# Designing a minibinder against bacterial dihydrofolate reductase

A phenylalanine on a helix of bacterial dihydrofolate reductase marks the site studied here. Around it lie methionine, leucine and proline side chains, along with several charged residues. The binder is a 77-residue miniprotein.

Target sequence: MDIIVAVSENWGIGKSNKLLFNIPDDMARFRALSRGKTLIMGRETLESLPGGKPLPGRRNIVLTHRENYDAKGAEVVGSFKELFELLGEGIEDAALIGGGSLFSQLLSKCRKAYVTKIFAAPDADRYFPDLDADPEWVLESDEGDRYYNDLRYRFLVYSNKTPEC

Starting binder: NELKKEFKRLMRRVAKKYERNGGKLPMSSRLFTFFQMFQLTFDDDDDDDDDDDDGFFAMYSDEEIAEVIEEMKKALQ

Folding the sequences together gives this model.
Amino acid sequence: MDIIVAVSENWGIGKSNKLLFNIPDDMARFRALSRGKTLIMGRETLESLPGGKPLPGRRNIVLTHRENYDAKGAEVVGSFKELFELLGEGIEDAALIGGGSLFSQLLSKCRKAYVTKIFAAPDADRYFPDLDADPEWVLESDEGDRYYNDLRYRFLVYSNKTPEC
Amino acid sequence: NELKKEFKRLMRRVAKKYERNGGKLPMSSRLFTFFQMFQLTFDDDDDDDDDDDDGFFAMYSDEEIAEVIEEMKKALQ
């Protein structure tokens, strides 16, 4: 299982159920990375997608404890046990796309994190773990500076030294 | 069909105008929602590749698509 995430300079990912950034090249990178993958997300992440809808052309799985949750066509699981039973070997082709709680709980099980780092610090109330402070995670790739208007950003890849099974 | 082709053509024009204007193109909330979903679904270089068409257009009625087409024409004026 891999991670796809866009973070601010201080690892912020969202505010009031909204993403912090809207960068066209980041959307294109996400589209390319998510192709052929099963997307794993929490309820708040689904609701932050355009129109609160699952992304077309990909398998969408929402993890929530809510009973009878209308996931707008996404598959629903109530626990990590159900998630891993549903996917089996397919977990290798899965992408975790948020939110902050799922990132924190599943980080140790992920192999790679495809991180877009935006060098701005808007106010945020959801965060991704600081991978630069985590000794289990190594920066593998840095594509260098890119710009969209006033925003400087980078496409990064981190790898986990010892992913849990 | 011709409705889907018109939608994709206009949405690509909206995307180019949006970028040219530094992300400051006025849009209704509905048009912006469709714009974001489009950007997450279709590549810039896809002409008529149908791999993602059925998934995207299955989420919306023909009436909604036609209404968004008219909103795009307005935003492109």

Every structure and binding outcome below is a computer prediction, and none has been measured.

At the start, the binder's second helix lays Met37 and Leu40 against the target's nonpolar residues, while its third helix meets target Lys53 and Pro56. Each new design is made from the best design so far and compared with it.

## Design 1

Q: Is predicted binding worse or better with Leu40Val and Phe42Met?

A: Worse, so the starting design stays. Binder Leu40 rests against target Met27, Phe30, Pro50 and Leu55 and makes a backbone hydrogen bond to Arg58. Binder Phe42, in the following loop, makes one to target Arg31. The variant cannot be placed reliably on the target. Valine is shorter than leucine and less suited to a helix, a plausible cause, though either mutation could be responsible.

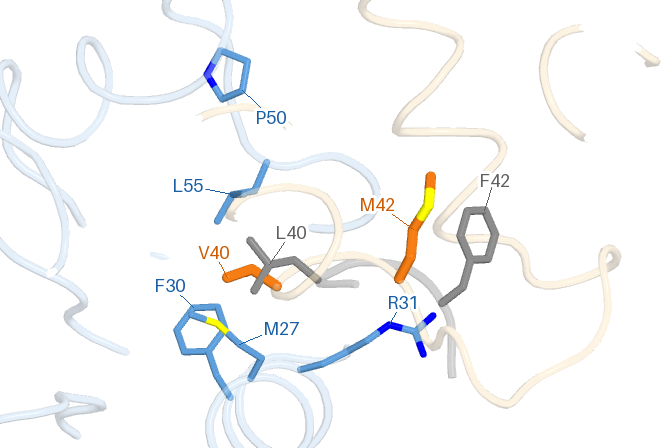
Leu40Val and Phe42Met, with old side chains gray, new ones orange, and target Met27, Phe30, Arg31, Pro50 and Leu55 blue. These views use one predicted model apiece and draw its polar contacts as dashes; the text goes by what most predictions agree on, which may be fewer bonds.

## Design 2

Q: Would switching to the Leu40Trp variant improve modelled binding?

A: No, it is a setback, and leucine stays. No dependable binding arrangement emerges. Tryptophan is also hydrophobic, but its broad, rigid rings probably fit poorly among target Met27, Phe30, Pro50 and Leu55.

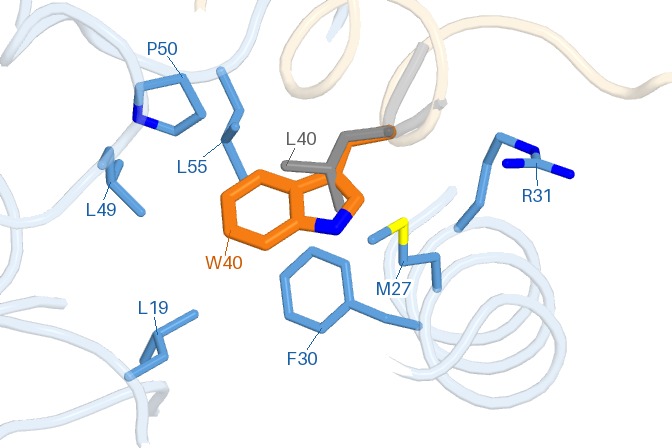
Leu40Trp among target residues including Met27, Phe30, Pro50 and Leu55.

## Design 3

Q: How does the variant with Gln39Met and Gly55Ala bind compared with the best design so far?

A: It is predicted to bind far more tightly, and both mutations carry forward. In helix 2, Met39 keeps glutamine's contact with target Met27 and its backbone hydrogen bond to Arg31, while offering a greasier surface. In helix 3, Ala55 settles against target Pro56, which glycine only grazed; alanine also tends to stabilize helices.

Elsewhere, binder Tyr18 and Phe32 now touch target Pro24 and Asn22 respectively, and binder Gly23 gains a backbone hydrogen bond to target Tyr148, though binder Gln36 loses touch with target Met27. Better nonpolar packing may explain the gain, but the credit cannot be divided between the mutations.

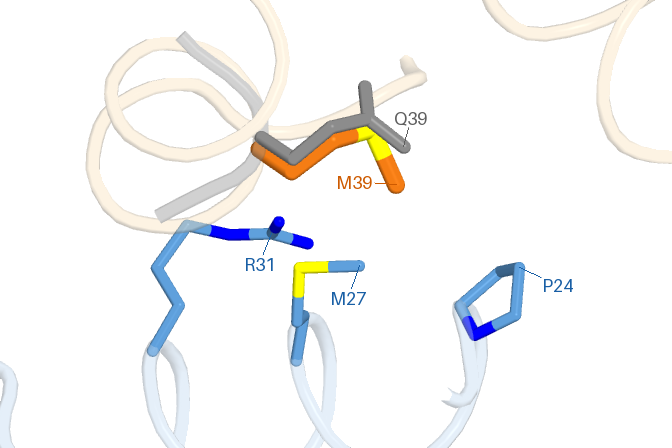
Gln39Met beside target Pro24, Met27 and Arg31.

## Design 4

Q: Do Leu40Tyr and Phe56Tyr reduce the binder's predicted affinity?

A: Yes, they reduce it, and neither is kept. Tyr40 retains leucine's nonpolar partners and its backbone bond to target Arg58. Binder residue 56, in helix 3, only brushes target Pro56 either way. Binder Met39 even gains contact with target Pro24, and binder Thr41 a backbone hydrogen bond to target Arg35, so the contacts do not explain the loss. One possibility is the cost of putting a larger ring and a hydroxyl into the nonpolar site around residue 40.

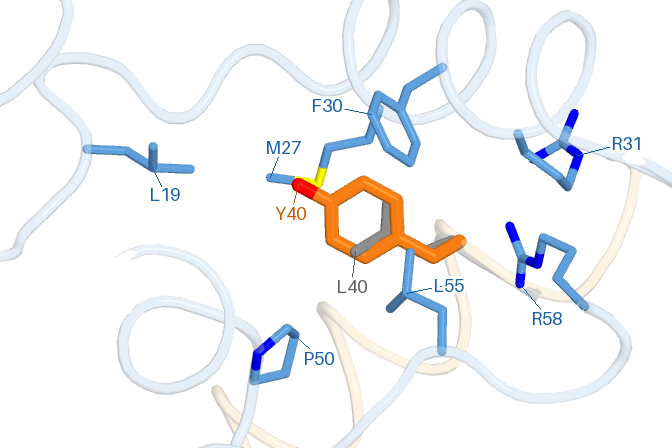
Leu40Tyr among target residues including Met27, Phe30, Leu55 and Arg58.

## Design 5

Q: Is computed binding worse or better with Glu19Lys?

A: Better, and the mutation is kept. Glu19, in binder helix 1, holds a negative charge close to the likewise negative target Asp25. Lysine forms a salt bridge there and leans on target Pro24, which binder Met39 now also reaches. Turning repulsion into attraction is the likely reason this single mutation helps.

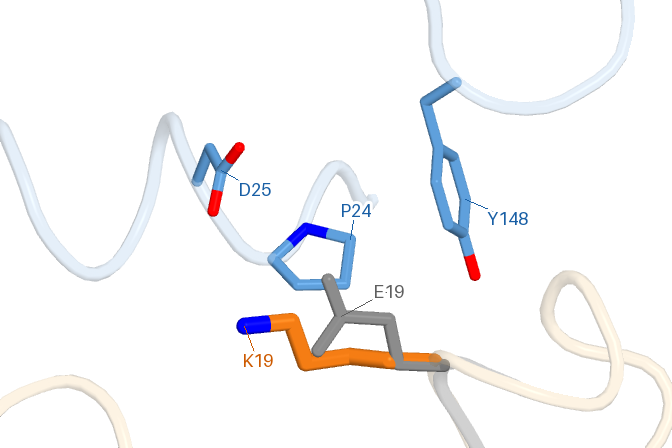
Glu19Lys with target Pro24, Asp25 and Tyr148.

## Design 6

Q: Would adopting Asp43Pro and Glu67Asp improve predicted binding?

A: Yes, it is an improvement, and both carry forward. Binder Asp43 forms salt bridges with target Arg31 and Arg35 in the starting design, but by now it simply lies against Arg31, as does its replacement. Residue 67, in helix 4, has no lasting target contact in either form. The contacts leave the gain unexplained; proline may stiffen its loop in a useful shape, but it is not tested alone.

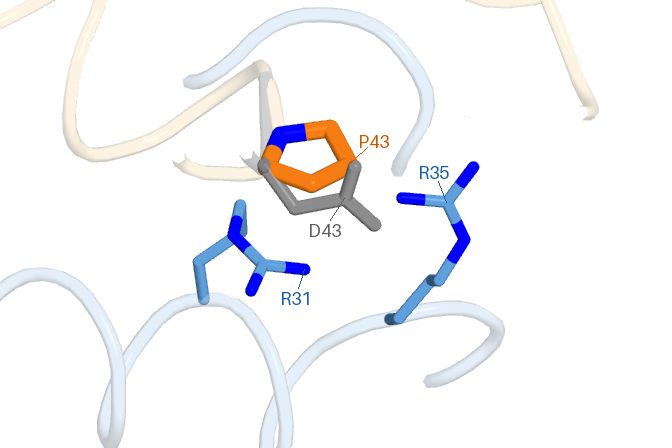
Asp43Pro near target Arg31 and Arg35.

## Design 7

Q: How does binding with Thr33Ser and Asp46Glu compare with that of the best design so far?

A: It is predicted to be about the same, so neither is adopted. In helix 2, serine touches target Pro50 as threonine does, suggesting that threonine's methyl group is dispensable. Loop residue 46 stays free of the target. A new contact between binder Met59 and target Lys53 brings no evident benefit.

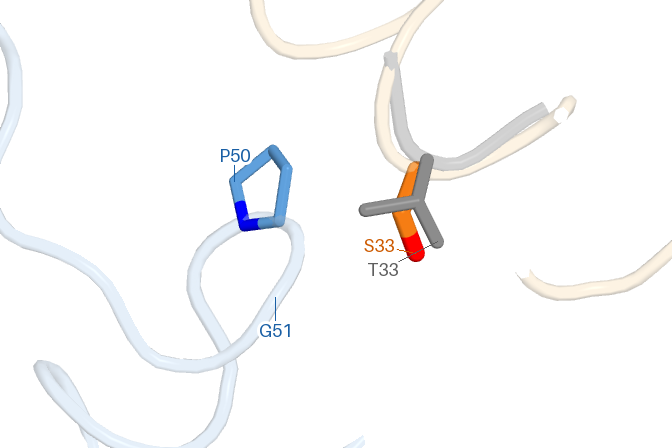
Thr33Ser beside target Pro50 and Gly51.

## Design 8

Q: Do Met37Pro and Asp44Asn lower the expected affinity?

A: Yes, greatly, and both are discarded. Binder Met37 spans target Pro50, Leu55 and Pro56, whereas loop residue Asp44 has no steady partner. The variant finds no convincing position on the target. Proline is the likelier culprit, since it removes a long nonpolar side chain and lacks the backbone NH needed for regular hydrogen bonding in helix 2.

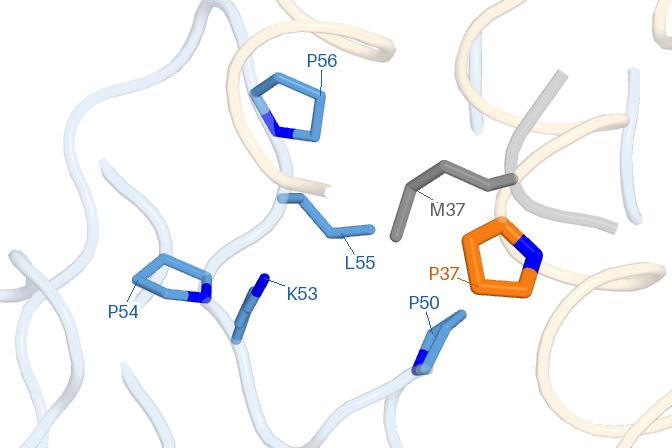
Met37Pro with target Pro50, Lys53, Pro54, Leu55 and Pro56.

## Design 9

Q: Is modelled binding worse or better with Met37Glu, Met59Gln and Tyr60Glu?

A: Far worse, and none is kept. Beforehand, binder Met37 covers target Pro50, Leu55 and Pro56, Met59 in helix 3 meets target Pro56, and Tyr60 just beyond it lies against target Lys53. Afterward, the binder's placement is uncertain. Burying polar or charged groups on this largely nonpolar loop is probably costly, though no single mutation can be blamed.

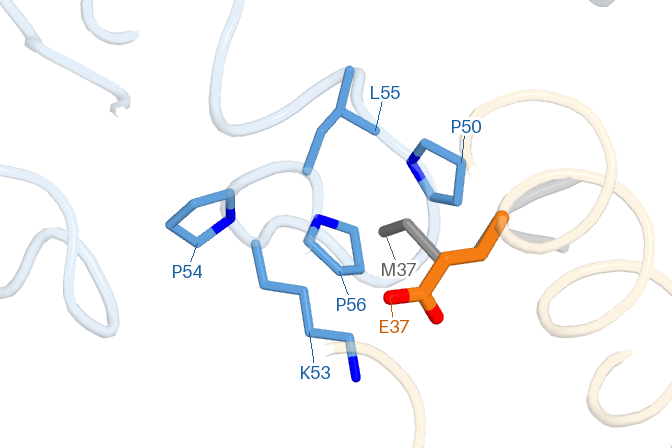
Met37Glu with target Pro50, Lys53, Pro54, Leu55 and Pro56.

## Design 10

Q: Would moving to Thr33Ser, Asp52Leu and Met59Leu improve computed binding?

A: Yes, and all three carry forward. Leu59 keeps methionine's contact with target Pro56 and adds both packing and a backbone hydrogen bond with Lys53. Also in helix 3, Leu52 gives up aspartate's salt bridge to target Arg35 and merely skims Pro56 and Gly57. Binder Ser33 now only brushes target Pro50 and Gly51, while binder Tyr18 gains a backbone hydrogen bond to target Tyr148.

Thr33Ser makes no apparent difference in design 7, which points toward the leucines. The contacts favor Leu59, but neither is tested alone.

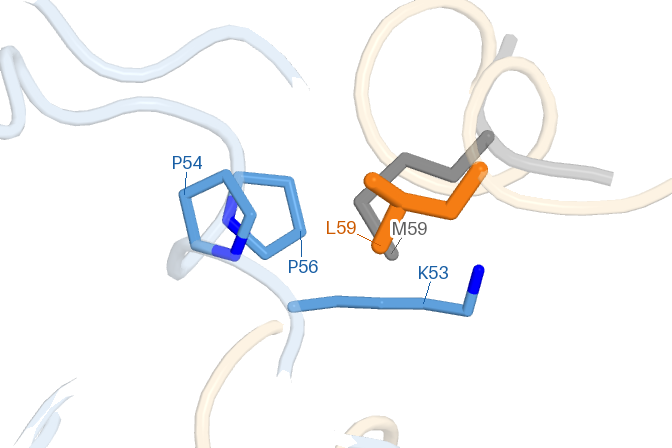
Met59Leu beside target Lys53, Pro54 and Pro56.

## Design 11

Q: How does the Lys74Arg variant bind relative to the best design so far?

A: About equally well in the prediction, so lysine stays. This helix 4 position keeps its positive charge and makes no sustained target contact with either side chain.

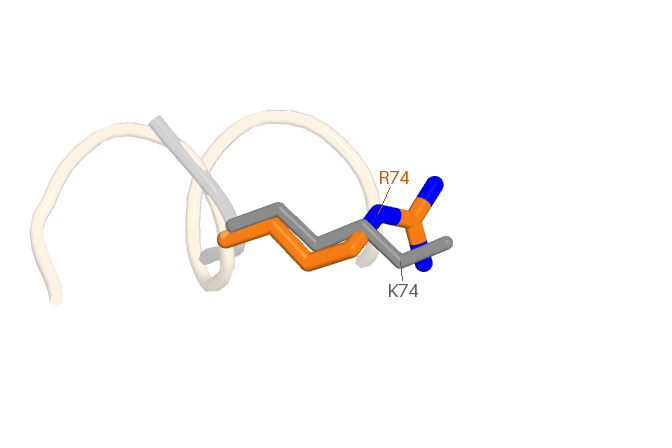
Lys74Arg, with no target residue near enough to draw.

## Design 12

Q: Do Asp46Glu, Ser61Thr and Ala75Val reduce predicted affinity?

A: No, they leave it about as it is, and none is retained. Loop residues 46 and 61 and helix 4 residue 75 lack steady target partners before and after. The backbone bond from binder Tyr18 to target Tyr148 disappears without evident cost.

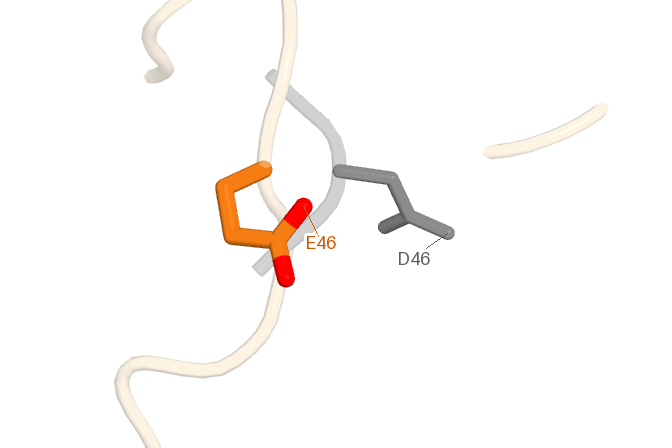
Asp46Glu, with no target residue close enough to show.

## Design 13

Q: Is expected binding worse or better with Asp50Glu?

A: Neither; it is essentially unchanged, and aspartate stays. This binder position in helix 3 remains acidic and does not engage the target. The Tyr18 backbone bond is lost again, suggesting that it contributes little.

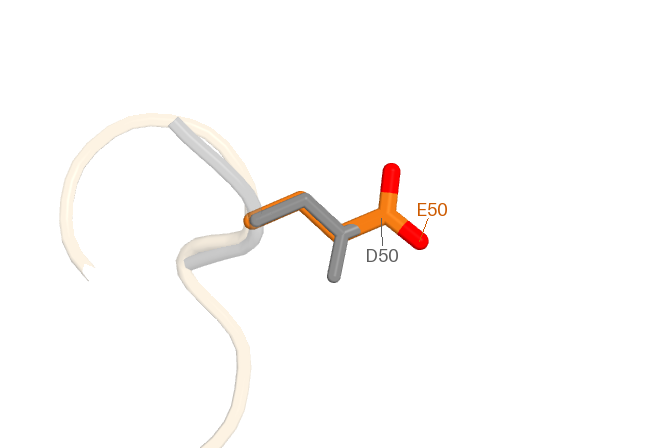
Asp50Glu, with no target residue within drawing range.

## Design 14

Q: Would taking Asp46Glu alone improve modelled binding?

A: No, it is a sideways step and is not kept. The longer side chain still finds no stable partner. Binder Gln36 regains contact with target Met27 and binder Tyr18 loses its backbone bond, with little net effect. This agrees with designs 7 and 12.

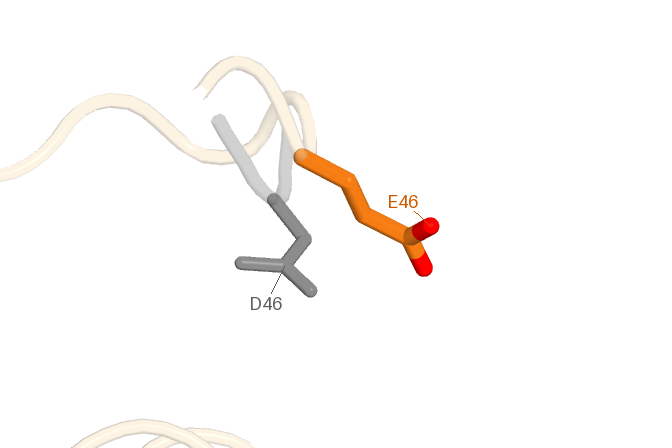
Asp46Glu, with no target residue nearby to draw.

## Design 15

Q: How does the variant with Leu40Asn and Asp44Thr bind compared with the best design so far?

A: It is predicted to bind far more weakly, and both mutations are dropped. No reliable bound structure results. Binder Asp44 only grazes target Arg31, whereas Leu40 nestles among target Met27, Phe30, Pro50 and Leu55. The probable cause is therefore asparagine, whose amide would shed water with little compensation in those nonpolar surroundings.

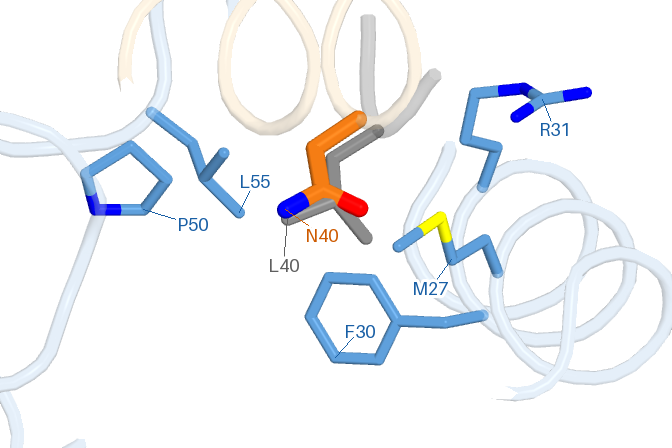
Leu40Asn with target Met27, Phe30, Arg31, Pro50 and Leu55.

## What the target wants from a binder

Design 10 is the best overall, with a confidently modelled interface and far better predicted binding than the start. It carries Glu19Lys, Thr33Ser, Gln39Met, Asp43Pro, Asp52Leu, Gly55Ala, Met59Leu and Glu67Asp.

Final binder: NELKKEFKRLMRRVAKKYKRNGGKLPMSSRLFSFFQMFMLTFPDDDDDDDDLDDAFFALYSDEEIADVIEEMKKALQ

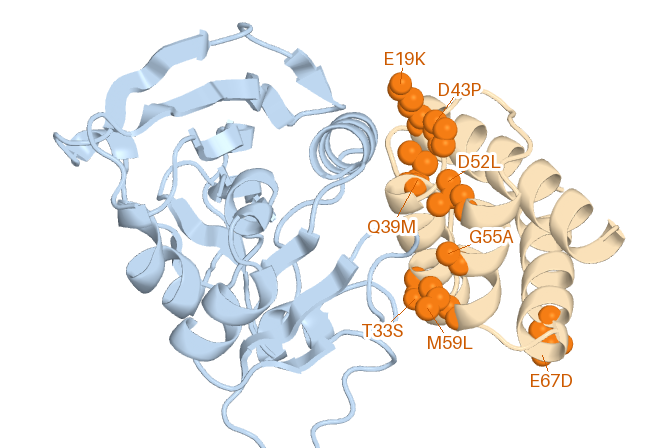
The final complex, with the target pale blue, the binder pale orange and side chains that differ from the start as orange spheres.

The predictions favor a nonpolar face on binder helix 2: Leu40 against target Phe30 and its neighbors, Met37 across the target loop from Pro50 to Pro56, and Met39 on target Pro24 and Met27. Binder Ala55, Phe56, Leu59 and Tyr60 extend this packing over target Pro56 and Lys53, and backbone hydrogen bonds reach target Arg31, Lys53, Arg58, Tyr148 and Asn149.

They also favor a positive side chain at binder position 19, opposite target Asp25, where lysine is the only gain traced to a single mutation. Met39, Pro43, Ala55 and Leu59 are supported only in combination with other mutations. Conservative changes at binder positions 46, 50, 61, 74 and 75 make little difference.

The predictions argue against replacing Leu40, since every design with a smaller, aromatic or polar residue there fares worse. They also suggest avoiding proline at position 37 and polar or acidic substitutions where the binder covers the target's proline-rich loop.